A single tyrosine, the only one in the whole target, stands on a helical surface among lysines, arginines, serines and alanines. The target is the small ribosomal subunit protein bS20 from Parachlamydiales, and the binder is a 122-residue nanobody.

Target sequence: MAKDKAGDKKAPVRRPQAQKRDIQNKKRRLINKSFLSSLRTTLKQFAAAVEKGDKEAITASLKESYSMLDKGAKRGILKLNAASRKKSRLTAQASAKLA

Starting nanobody: QVQLQESGGGLVQAGDSLRLSCTTSGSLSSDYDTGWFRQAPGEEREFGASINNSGYPYYADSVKGRFTISRDNAKNTVYLQMNSLKAEDTAVYYCAALEIPRSKRGPVLLYWGQGTQVTVSS

Backbone model:
Amino acid sequence: MAKDKAGDKKAPVRRPQAQKRDIQNKKRRLINKSFLSSLRTTLKQFAAAVEKGDKEAITASLKESYSMLDKGAKRGILKLNAASRKKSRLTAQASAKLA
Amino acid sequence: QVQLQESGGGLVQAGDSLRLSCTTSGSLSSDYDTGWFRQAPGEEREFGASINNSGYPYYADSVKGRFTISRDNAKNTVYLQMNSLKAEDTAVYYCAALEIPRSKRGPVLLYWGQGTQVTVSS
Repeated sequence: MAKDKAGDKKAPVRRPQAQKRDIQNKKRRLINKSFLSSLRTTLKQFAAAVEKGDKEAITASLKESYSMLDKGAKRGILKLNAASRKKSRLTAQASAKLA
Repeated sequence: QVQLQESGGGLVQAGDSLRLSCTTSGSLSSDYDTGWFRQAPGEEREFGASINNSGYPYYADSVKGRFTISRDNAKNTVYLQMNSLKAEDTAVYYCAALEIPRSKRGPVLLYWGQGTQVTVSS
């Protein structure tokens, strides 16, 4: 019954600070989405290099994948455990072909 | 610069367990993975298991569930616990380390140990 008093008023016109925060949140989400798309592309390039046995391509894409996974974890886009598990999987696949 | 030394191999019976150790001397970058490969007579060297510097393991299907890899960073040692050994596990087991450079220009370096023989009799 208290809802009529405390929180039921018509929403006021948003203050400039609230609108600014909303814009910044949308920008952050777009940056994260773009990062994840680039990561997916890099991981696909790695998988293709491994399938071909192209040692130079494996090495190059492994380095890029590691860099992106570390950045994703540092930025909070990826959980630390997920990034570490993916790195271990990539390294195992690369080692099998580089041997 | 980096040397890997395996130990713990030997002759055992099917169903037995063995624990292999791989001690690293020298300096590795913070981005590396250590693992085990094996080579049976007349066959190519085959991936078994690996563990990264954060402690996350990865296993080949042929050993998953029977082998456990672990790391003791204070001793610079990686262990491979091999349970329920089978005759087909007979091989020379090689420790390997893959060092990933922080710079995209640096080389990816792969280091090998000398190998330790594991023989599983039936």

Numbering runs sequentially along each chain, with no antibody scheme. The nanobody's CDR3 lies against the target's Tyr66 and the stretch from Thr59 to Glu64, while CDR2 and the framework follow the last helix from Asn81 onward. Each variant substitutes nanobody residues in the best design so far, the incumbent, and is compared with it. Every structure and outcome here comes from computation, with no assay behind it.

## Variant 1: CDR2 and CDR3

Q: Binder Asn52 grazes the target's Ser84 and Ser88, and binder Leu98 rests on Thr91. Binder Gly106 makes a backbone hydrogen bond to target Lys63, and binder Val108 touches Thr59 and Lys63. Do Asn52Phe, Leu98Ile, Gly106Lys and Val108Ile together strengthen or weaken the predicted complex?

A: Neither, so the incumbent stays. Phe52 reaches the target's Tyr66, Lys87 and Ser88, Ile108 adds Leu62, and Lys106 keeps the backbone bond, but Ile98 only skims the helix. Gains and losses may cancel.

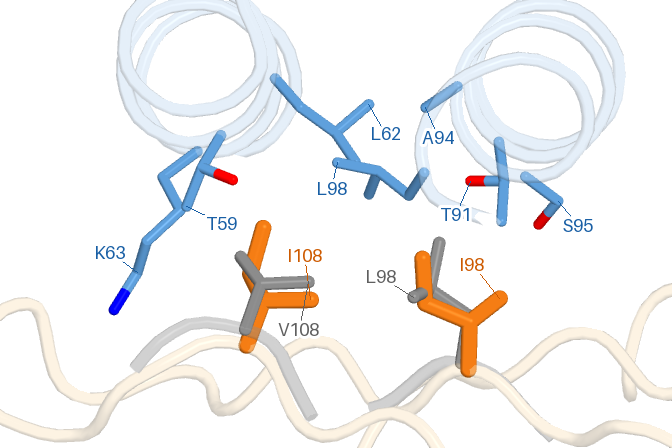
Val108Ile and Leu98Ile near target Thr59, Leu62, Lys63 and Thr91, with old side chains gray, new ones orange and target residues blue. Throughout, dashed lines are the polar contacts of just the one model drawn; the discussion ignores those that don't recur across predictions.

## Variant 2: position 101

Q: Pro101 in CDR3 leans on target Lys63. Could Pro101Tyr boost the predicted affinity?

A: No, it likely stays level. The new ring trades Lys63 for target Tyr66 and hydrogen-bonds to Lys87, apparently an even exchange.

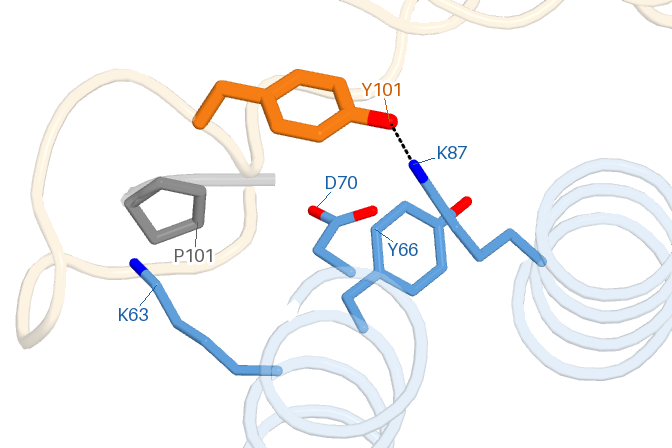
Pro101Tyr with target Lys63, Tyr66 and Lys87.

## Variant 3: position 98

Q: The binder's Leu98, in CDR3, sits against target Thr91. What is the predicted effect of Leu98Gln on binding?

A: Decline, and a large one. The complex cannot be placed reliably, so there are no new contacts to read. A polar amide probably suits the threonine's methyl group and its surroundings less well than a hydrocarbon does.

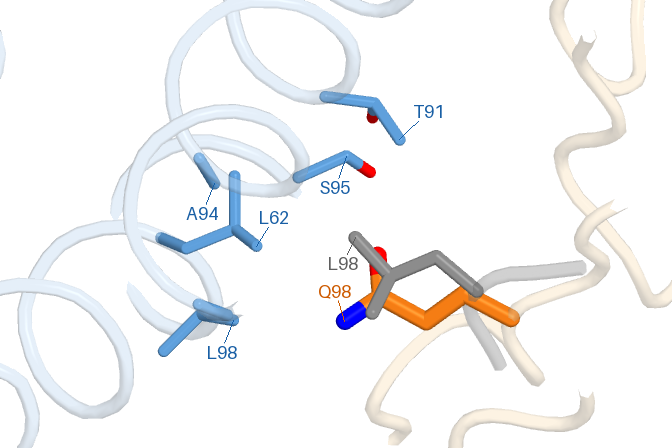
Leu98Gln laid onto the earlier design's pose, near target Thr91, Ala94 and Ser95.

## Variant 4: position 104

Q: Lys104 in CDR3 forms a salt bridge with target Glu64 and a backbone hydrogen bond to Lys63. Does Lys104Asp strengthen or weaken the modelled complex?

A: It weakens it, and the pose becomes uncertain. A plausible cause is repulsion between the new carboxylate and target Glu64.

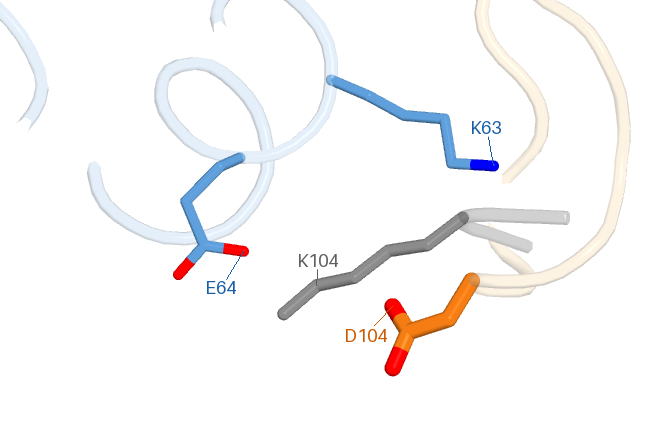
Lys104Asp beside target Lys63 and Glu64.

## Variant 5: position 33

Q: Asp33 in CDR1 presses against target Thr91. Could Asp33Ser raise the expected affinity?

A: Yes, by a wide margin, and this variant becomes the incumbent. Serine keeps the Thr91 contact, while binder Phe37 gains target Ala99 and binder Leu98 gains target Ser95. Burying a carboxylate costs it its water, so a small neutral residue probably lets the surfaces close more easily.

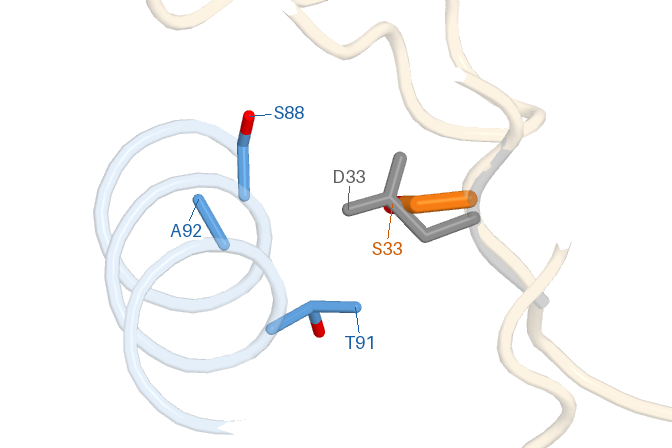
Asp33Ser with target Ser88, Thr91 and Ala92.

## Variant 6: position 33

Q: The binder's new Ser33 touches target Thr91. What verdict describes the computed effect of Ser33Tyr on binding?

A: Decline, a steep one. Tyrosine touches more of the target, reaching Tyr66, Lys87, Ser88 and Thr91 and hydrogen-bonding to the Ser88 backbone. But binder Asn52 loses contacts with Ser84 and Ser88, and binder Phe37 leaves Ala99. The ring seems to push its neighbours off the helix.

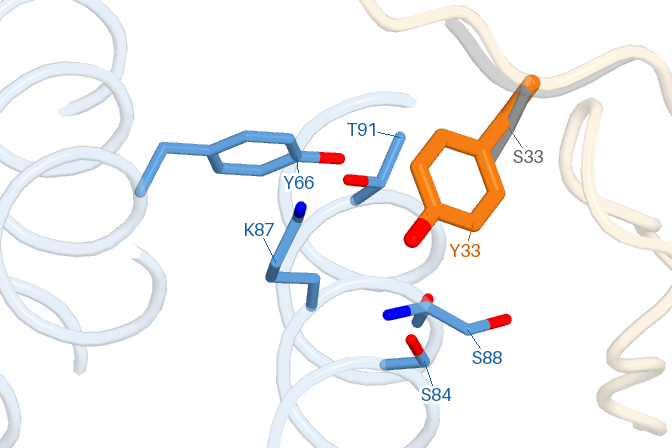
Ser33Tyr among target Tyr66, Lys87, Ser88 and Thr91.

## Variant 7: position 106

Q: Gly106 in CDR3 hydrogen-bonds through its backbone to target Lys63. Does Gly106Asp strengthen or weaken the predicted complex?

A: It weakens it greatly. The backbone bond survives, but binder Lys104 loses its salt bridge to Glu64, and binder Phe37 and Leu98 slip from target Ala99 and Ser95. Lysine was tolerated here in variant 1, among other substitutions, so negative charge is a likelier culprit than the loss of glycine.

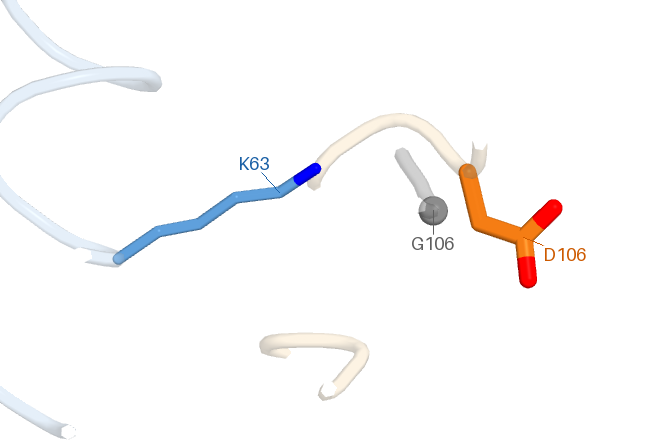
Gly106Asp next to target Lys63.

## Variant 8: position 56

Q: Tyr56 in CDR2 lies across the target's Asn81, Ser84 and Arg85, with a backbone hydrogen bond to Ser88. Could Tyr56Phe boost the modelled affinity?

A: Yes, it likely does, and the substitution is carried forward. Phenylalanine keeps all those contacts, and binder Phe47 picks up target Ala96. The hydroxyl, which makes no steady bond to the target in the outgoing incumbent, appears dispensable.

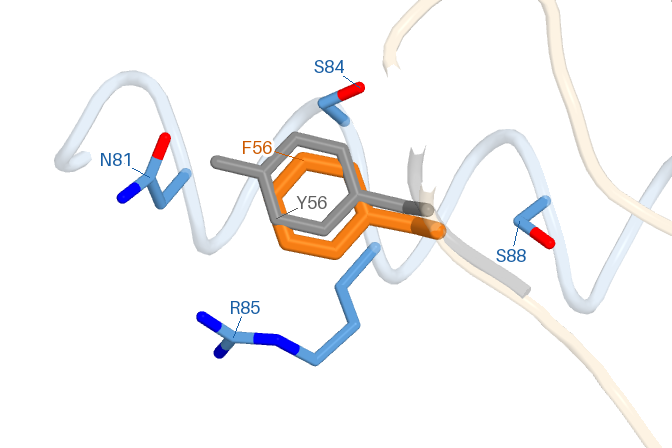
Tyr56Phe against target Asn81, Ser84, Arg85 and Ser88.

## Variant 9: position 33

Q: With Phe56 in place, binder Ser33 still rests on target Thr91. What does Ser33Tyr now do to predicted binding?

A: Decline, again large. The ring spreads over the same target residues as before, and binder Asn52 loses its hydrogen bonds to Ser84 and its contact with Ser88. The repeat supports crowding as the cause.

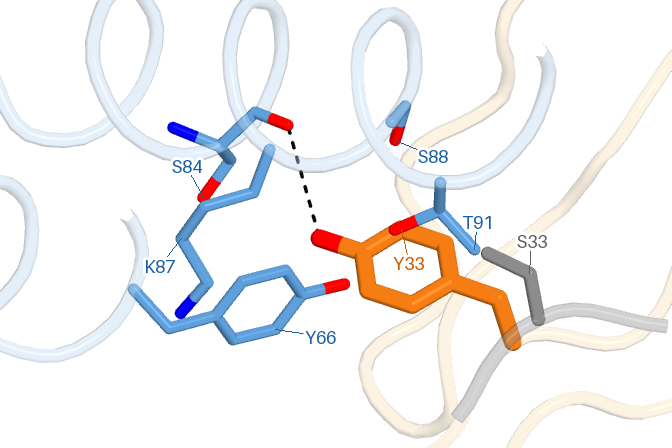
Ser33Tyr with target Tyr66, Ser84, Lys87, Ser88 and Thr91.

## Variant 10: position 100

Q: Ile100 in CDR3 nestles against target Leu62 and Tyr66. Does Ile100Thr strengthen or weaken the computed complex?

A: It does neither, and is set aside. Threonine holds Tyr66 and gives up Leu62, but binder Val108 takes over that contact, which may compensate.

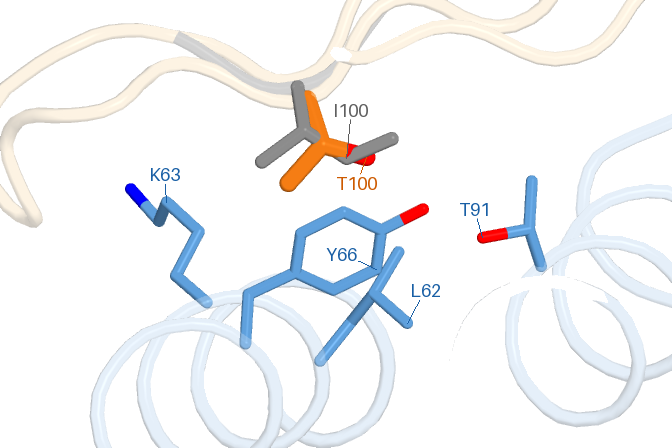
Ile100Thr near target Leu62, Lys63 and Tyr66.

## Variant 11: all three CDRs

Q: Binder Ser33 meets target Thr91, and binder Phe56 covers Asn81, Ser84 and Arg85. Binder Pro101 leans on target Lys63, which binder Arg105 only brushes. Could Ser33Tyr, Phe56Thr, Pro101Trp and Arg105Trp together boost the predicted affinity?

A: No, they likely cut it sharply. Tyr33 takes up its familiar position, Thr56 merely grazes target Ser84, and both tryptophans hardly reach Lys63. Binder Asp31 also loses target Tyr66 and Lys87. Ser33Tyr is costly enough alone that the others' share cannot be judged.

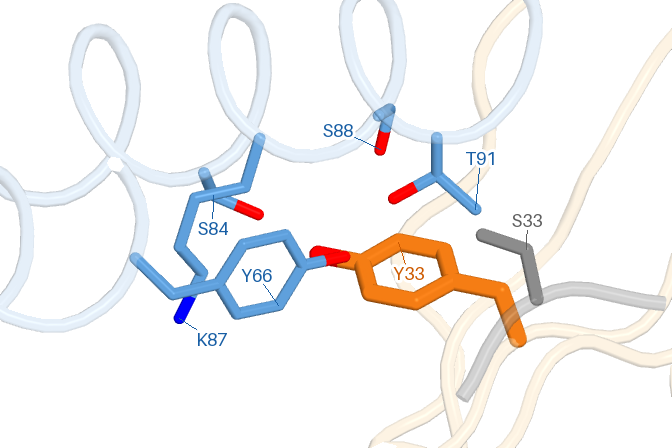
Ser33Tyr, one of this variant's substitutions, beside target Tyr66, Lys87, Ser88 and Thr91.

## Variant 12: position 110

Q: Leu110 in CDR3 touches the target's Leu98. Which word sums up the expected effect of Leu110Lys on binding?

A: None. Lysine hydrogen-bonds to the target's Ser95 and Leu98 and touches Ala99, while binder Phe37 loses Ala99 and binder Asn52 drops a bond to Ser84. The end of the helix seems to accept polar contacts as readily as greasy ones. The incumbent stands.

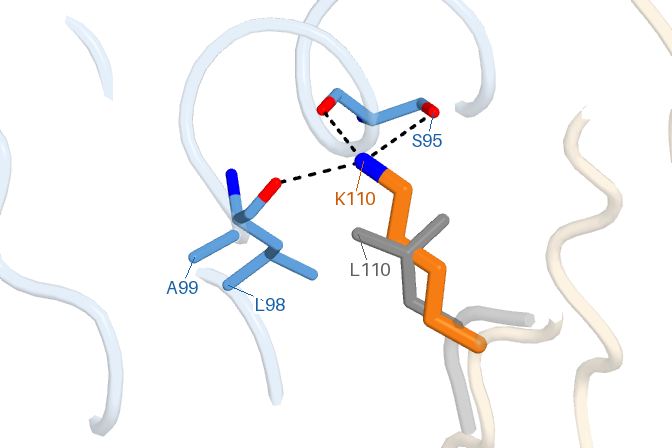
Leu110Lys with target Ser95, Leu98 and Ala99.

## Variant 13: all three CDRs

Q: Binder Asp31 touches target Tyr66 and pairs with Lys87, though it lies near Asp70. Binder Asn52 hydrogen-bonds to target Ser84, binder Phe56 covers Asn81, Ser84 and Arg85, and binder Arg105 skims Lys63. Do Asp31Tyr, Asn52Val, Phe56Ile and Arg105Val together strengthen or weaken the modelled complex?

A: They weaken it severely, leaving no trustworthy pose. The groups behind a salt bridge, hydrogen bonds and aromatic packing all go at once, so no single substitution can be blamed.

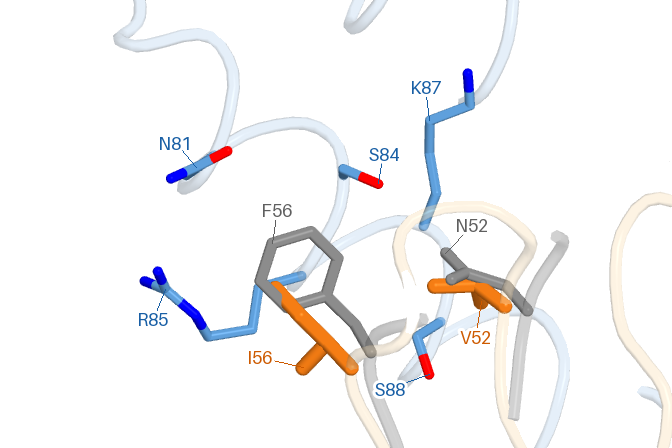
Phe56Ile and Asn52Val laid onto the earlier design's pose, near target Asn81, Ser84, Arg85 and Ser88.

## Variant 14: CDR2 and CDR3

Q: Binder Tyr58 rests on target Arg89 and Ala92, and binder Ile100 on Leu62 and Tyr66. Binder Lys104 bonds to Lys63 and Glu64 but sits near the target's like-charged Lys71, and binder Leu110 touches target Leu98. Could Tyr58Glu, Ile100Val, Lys104Arg and Leu110Met together raise the predicted affinity?

A: Yes, they likely do, and all four enter the incumbent. Glu58 adds target Ser88, Val100 adds Lys63, and Met110 adds Ser95 and Ala99. Arg104 keeps its bonds without the close approach to Lys71. Broader packing and better-placed charge may both help, but the credit belongs to the set.

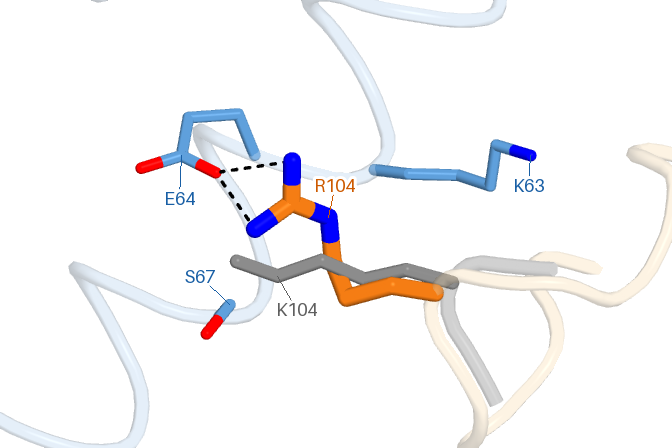
Lys104Arg, one of this variant's substitutions, with target Lys63, Glu64 and Ser67.

## Variant 15: position 56

Q: Binder Phe56 still lies on the target's Asn81, Ser84 and Arg85 and bonds to Ser88. What is the computed effect of Phe56Tyr on binding?

A: None, so phenylalanine stays. The contacts are identical and do not explain why the hydroxyl mattered in variant 8. That preference seems to depend on the rest of the design.

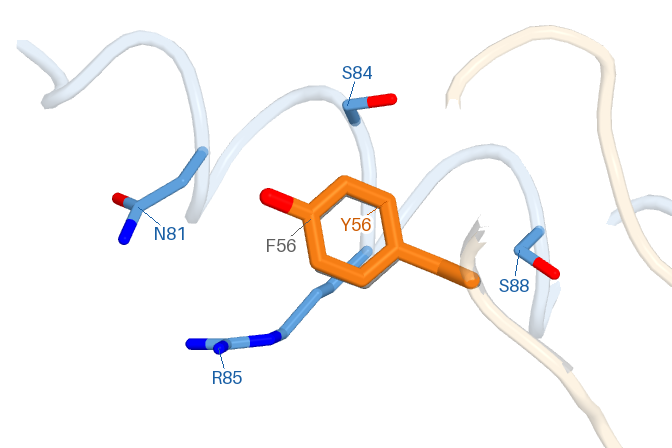
Phe56Tyr against target Asn81, Ser84, Arg85 and Ser88.

## Variant 16: position 105

Q: Arg105 in CDR3 makes only glancing contact with target Lys63. Does Arg105Trp strengthen or weaken the predicted complex?

A: Neither. The tryptophan finds no lasting partner and probably faces solvent. Binder Arg104 loses its salt bridge to target Glu64 at no evident cost.

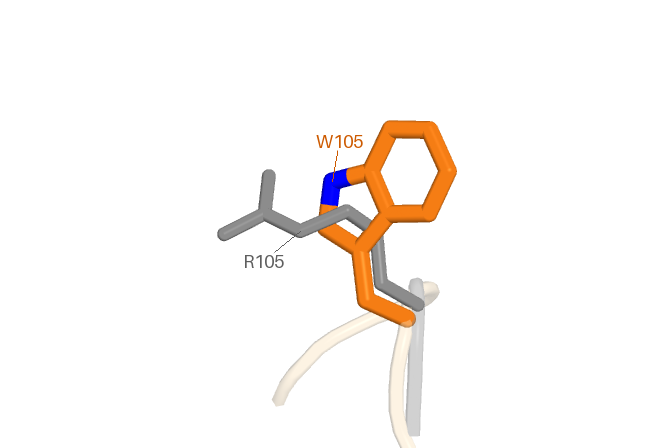
Arg105Trp, with no target residue close enough to be drawn.

## Variant 17: position 105

Q: The incumbent keeps Arg105, just brushing target Lys63. Could Arg105Ser boost the expected affinity?

A: No, it likely holds steady. Serine brushes Lys63 too. With large, small and charged side chains faring alike, this position appears to contribute little.

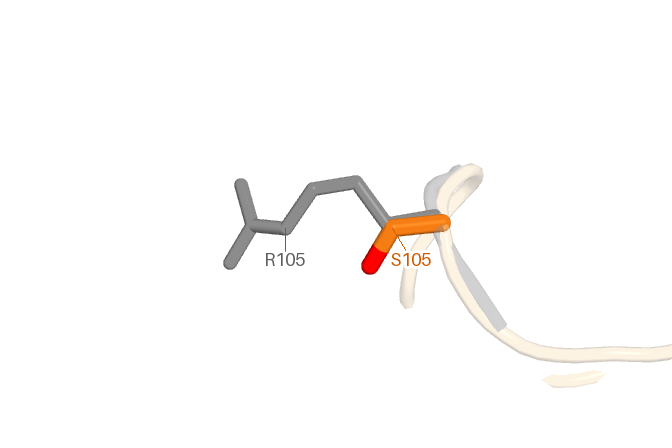
Arg105Ser, with no target residue near enough to show.

## Variant 18: position 104

Q: Binder Arg104 has a salt bridge to target Glu64 and a backbone hydrogen bond to Lys63. What verdict describes the modelled effect of Arg104Ser on binding?

A: None, and arginine stays. Serine keeps only the backbone bond, so the salt bridge looks optional. This suggests that aspartate's trouble in variant 4 came from adding a negative charge more than from removing a positive one.

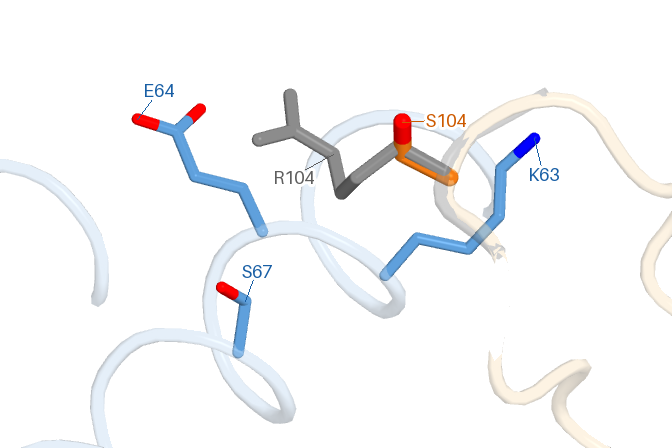
Arg104Ser beside target Lys63, Glu64 and Ser67.

## Variant 19: position 108

Q: Val108 in CDR3 fits against target Thr59 and Lys63. Does Val108Trp strengthen or weaken the predicted complex?

A: It weakens it. Tryptophan touches Leu62 instead, while binder Val100 loses target Leu62 and Lys63 and binder Ser33 leaves Thr91. Isoleucine was accommodated in variant 1, but an indole is probably too bulky.

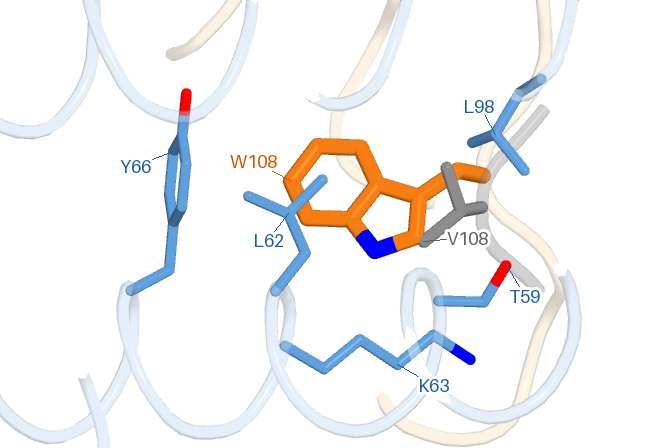
Val108Trp among target Thr59, Leu62, Lys63 and Tyr66.

## What this target wants

The best design overall is variant 14, which carries Asp33Ser, Tyr56Phe, Tyr58Glu, Ile100Val, Lys104Arg and Leu110Met. Its interface is modelled with confidence, and it is predicted to bind far better than the starting nanobody.

Final nanobody: QVQLQESGGGLVQAGDSLRLSCTTSGSLSSDYSTGWFRQAPGEEREFGASINNSGFPEYADSVKGRFTISRDNAKNTVYLQMNSLKAEDTAVYYCAALEVPRSRRGPVLMYWGQGTQVTVSS

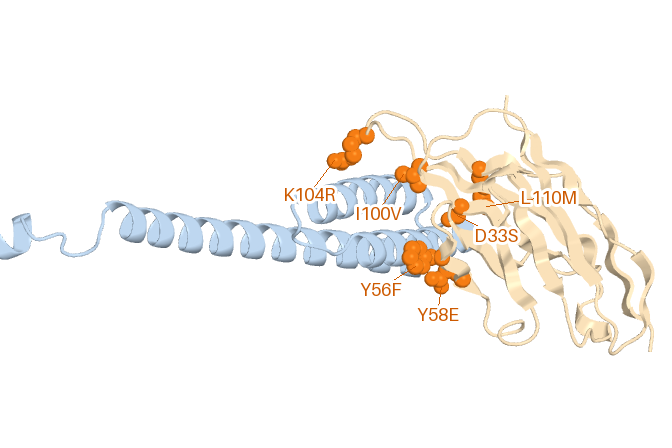
The whole final complex, with the target pale blue, the binder pale orange and side chains that differ from the start as orange spheres.

Around target Thr91, the predictions favor a small, neutral serine at binder position 33 and a hydrophobic residue at 98. Further along that helix, binder Phe37, Phe47, Met110 and Trp112 cover the stretch from Ala92 to Ala99. Near its start, the favored designs keep an aromatic ring at binder 56, Asn52 bonded to target Ser84, and Asp31 paired with target Lys87, though the need for these is not tested singly.

On the neighbouring helix, the predictions favor compact side chains at binder 100 and 108 against target Thr59, Leu62 and Tyr66, with backbone hydrogen bonds from binder 104 and 106 to target Lys63. Binder positions 101, 105 and 110 are more forgiving.

They disfavor aspartate at binder 33, 104 or 106, glutamine at 98, and bulky rings at 33 or 108, where a side chain that makes new contacts of its own can cost its neighbours theirs.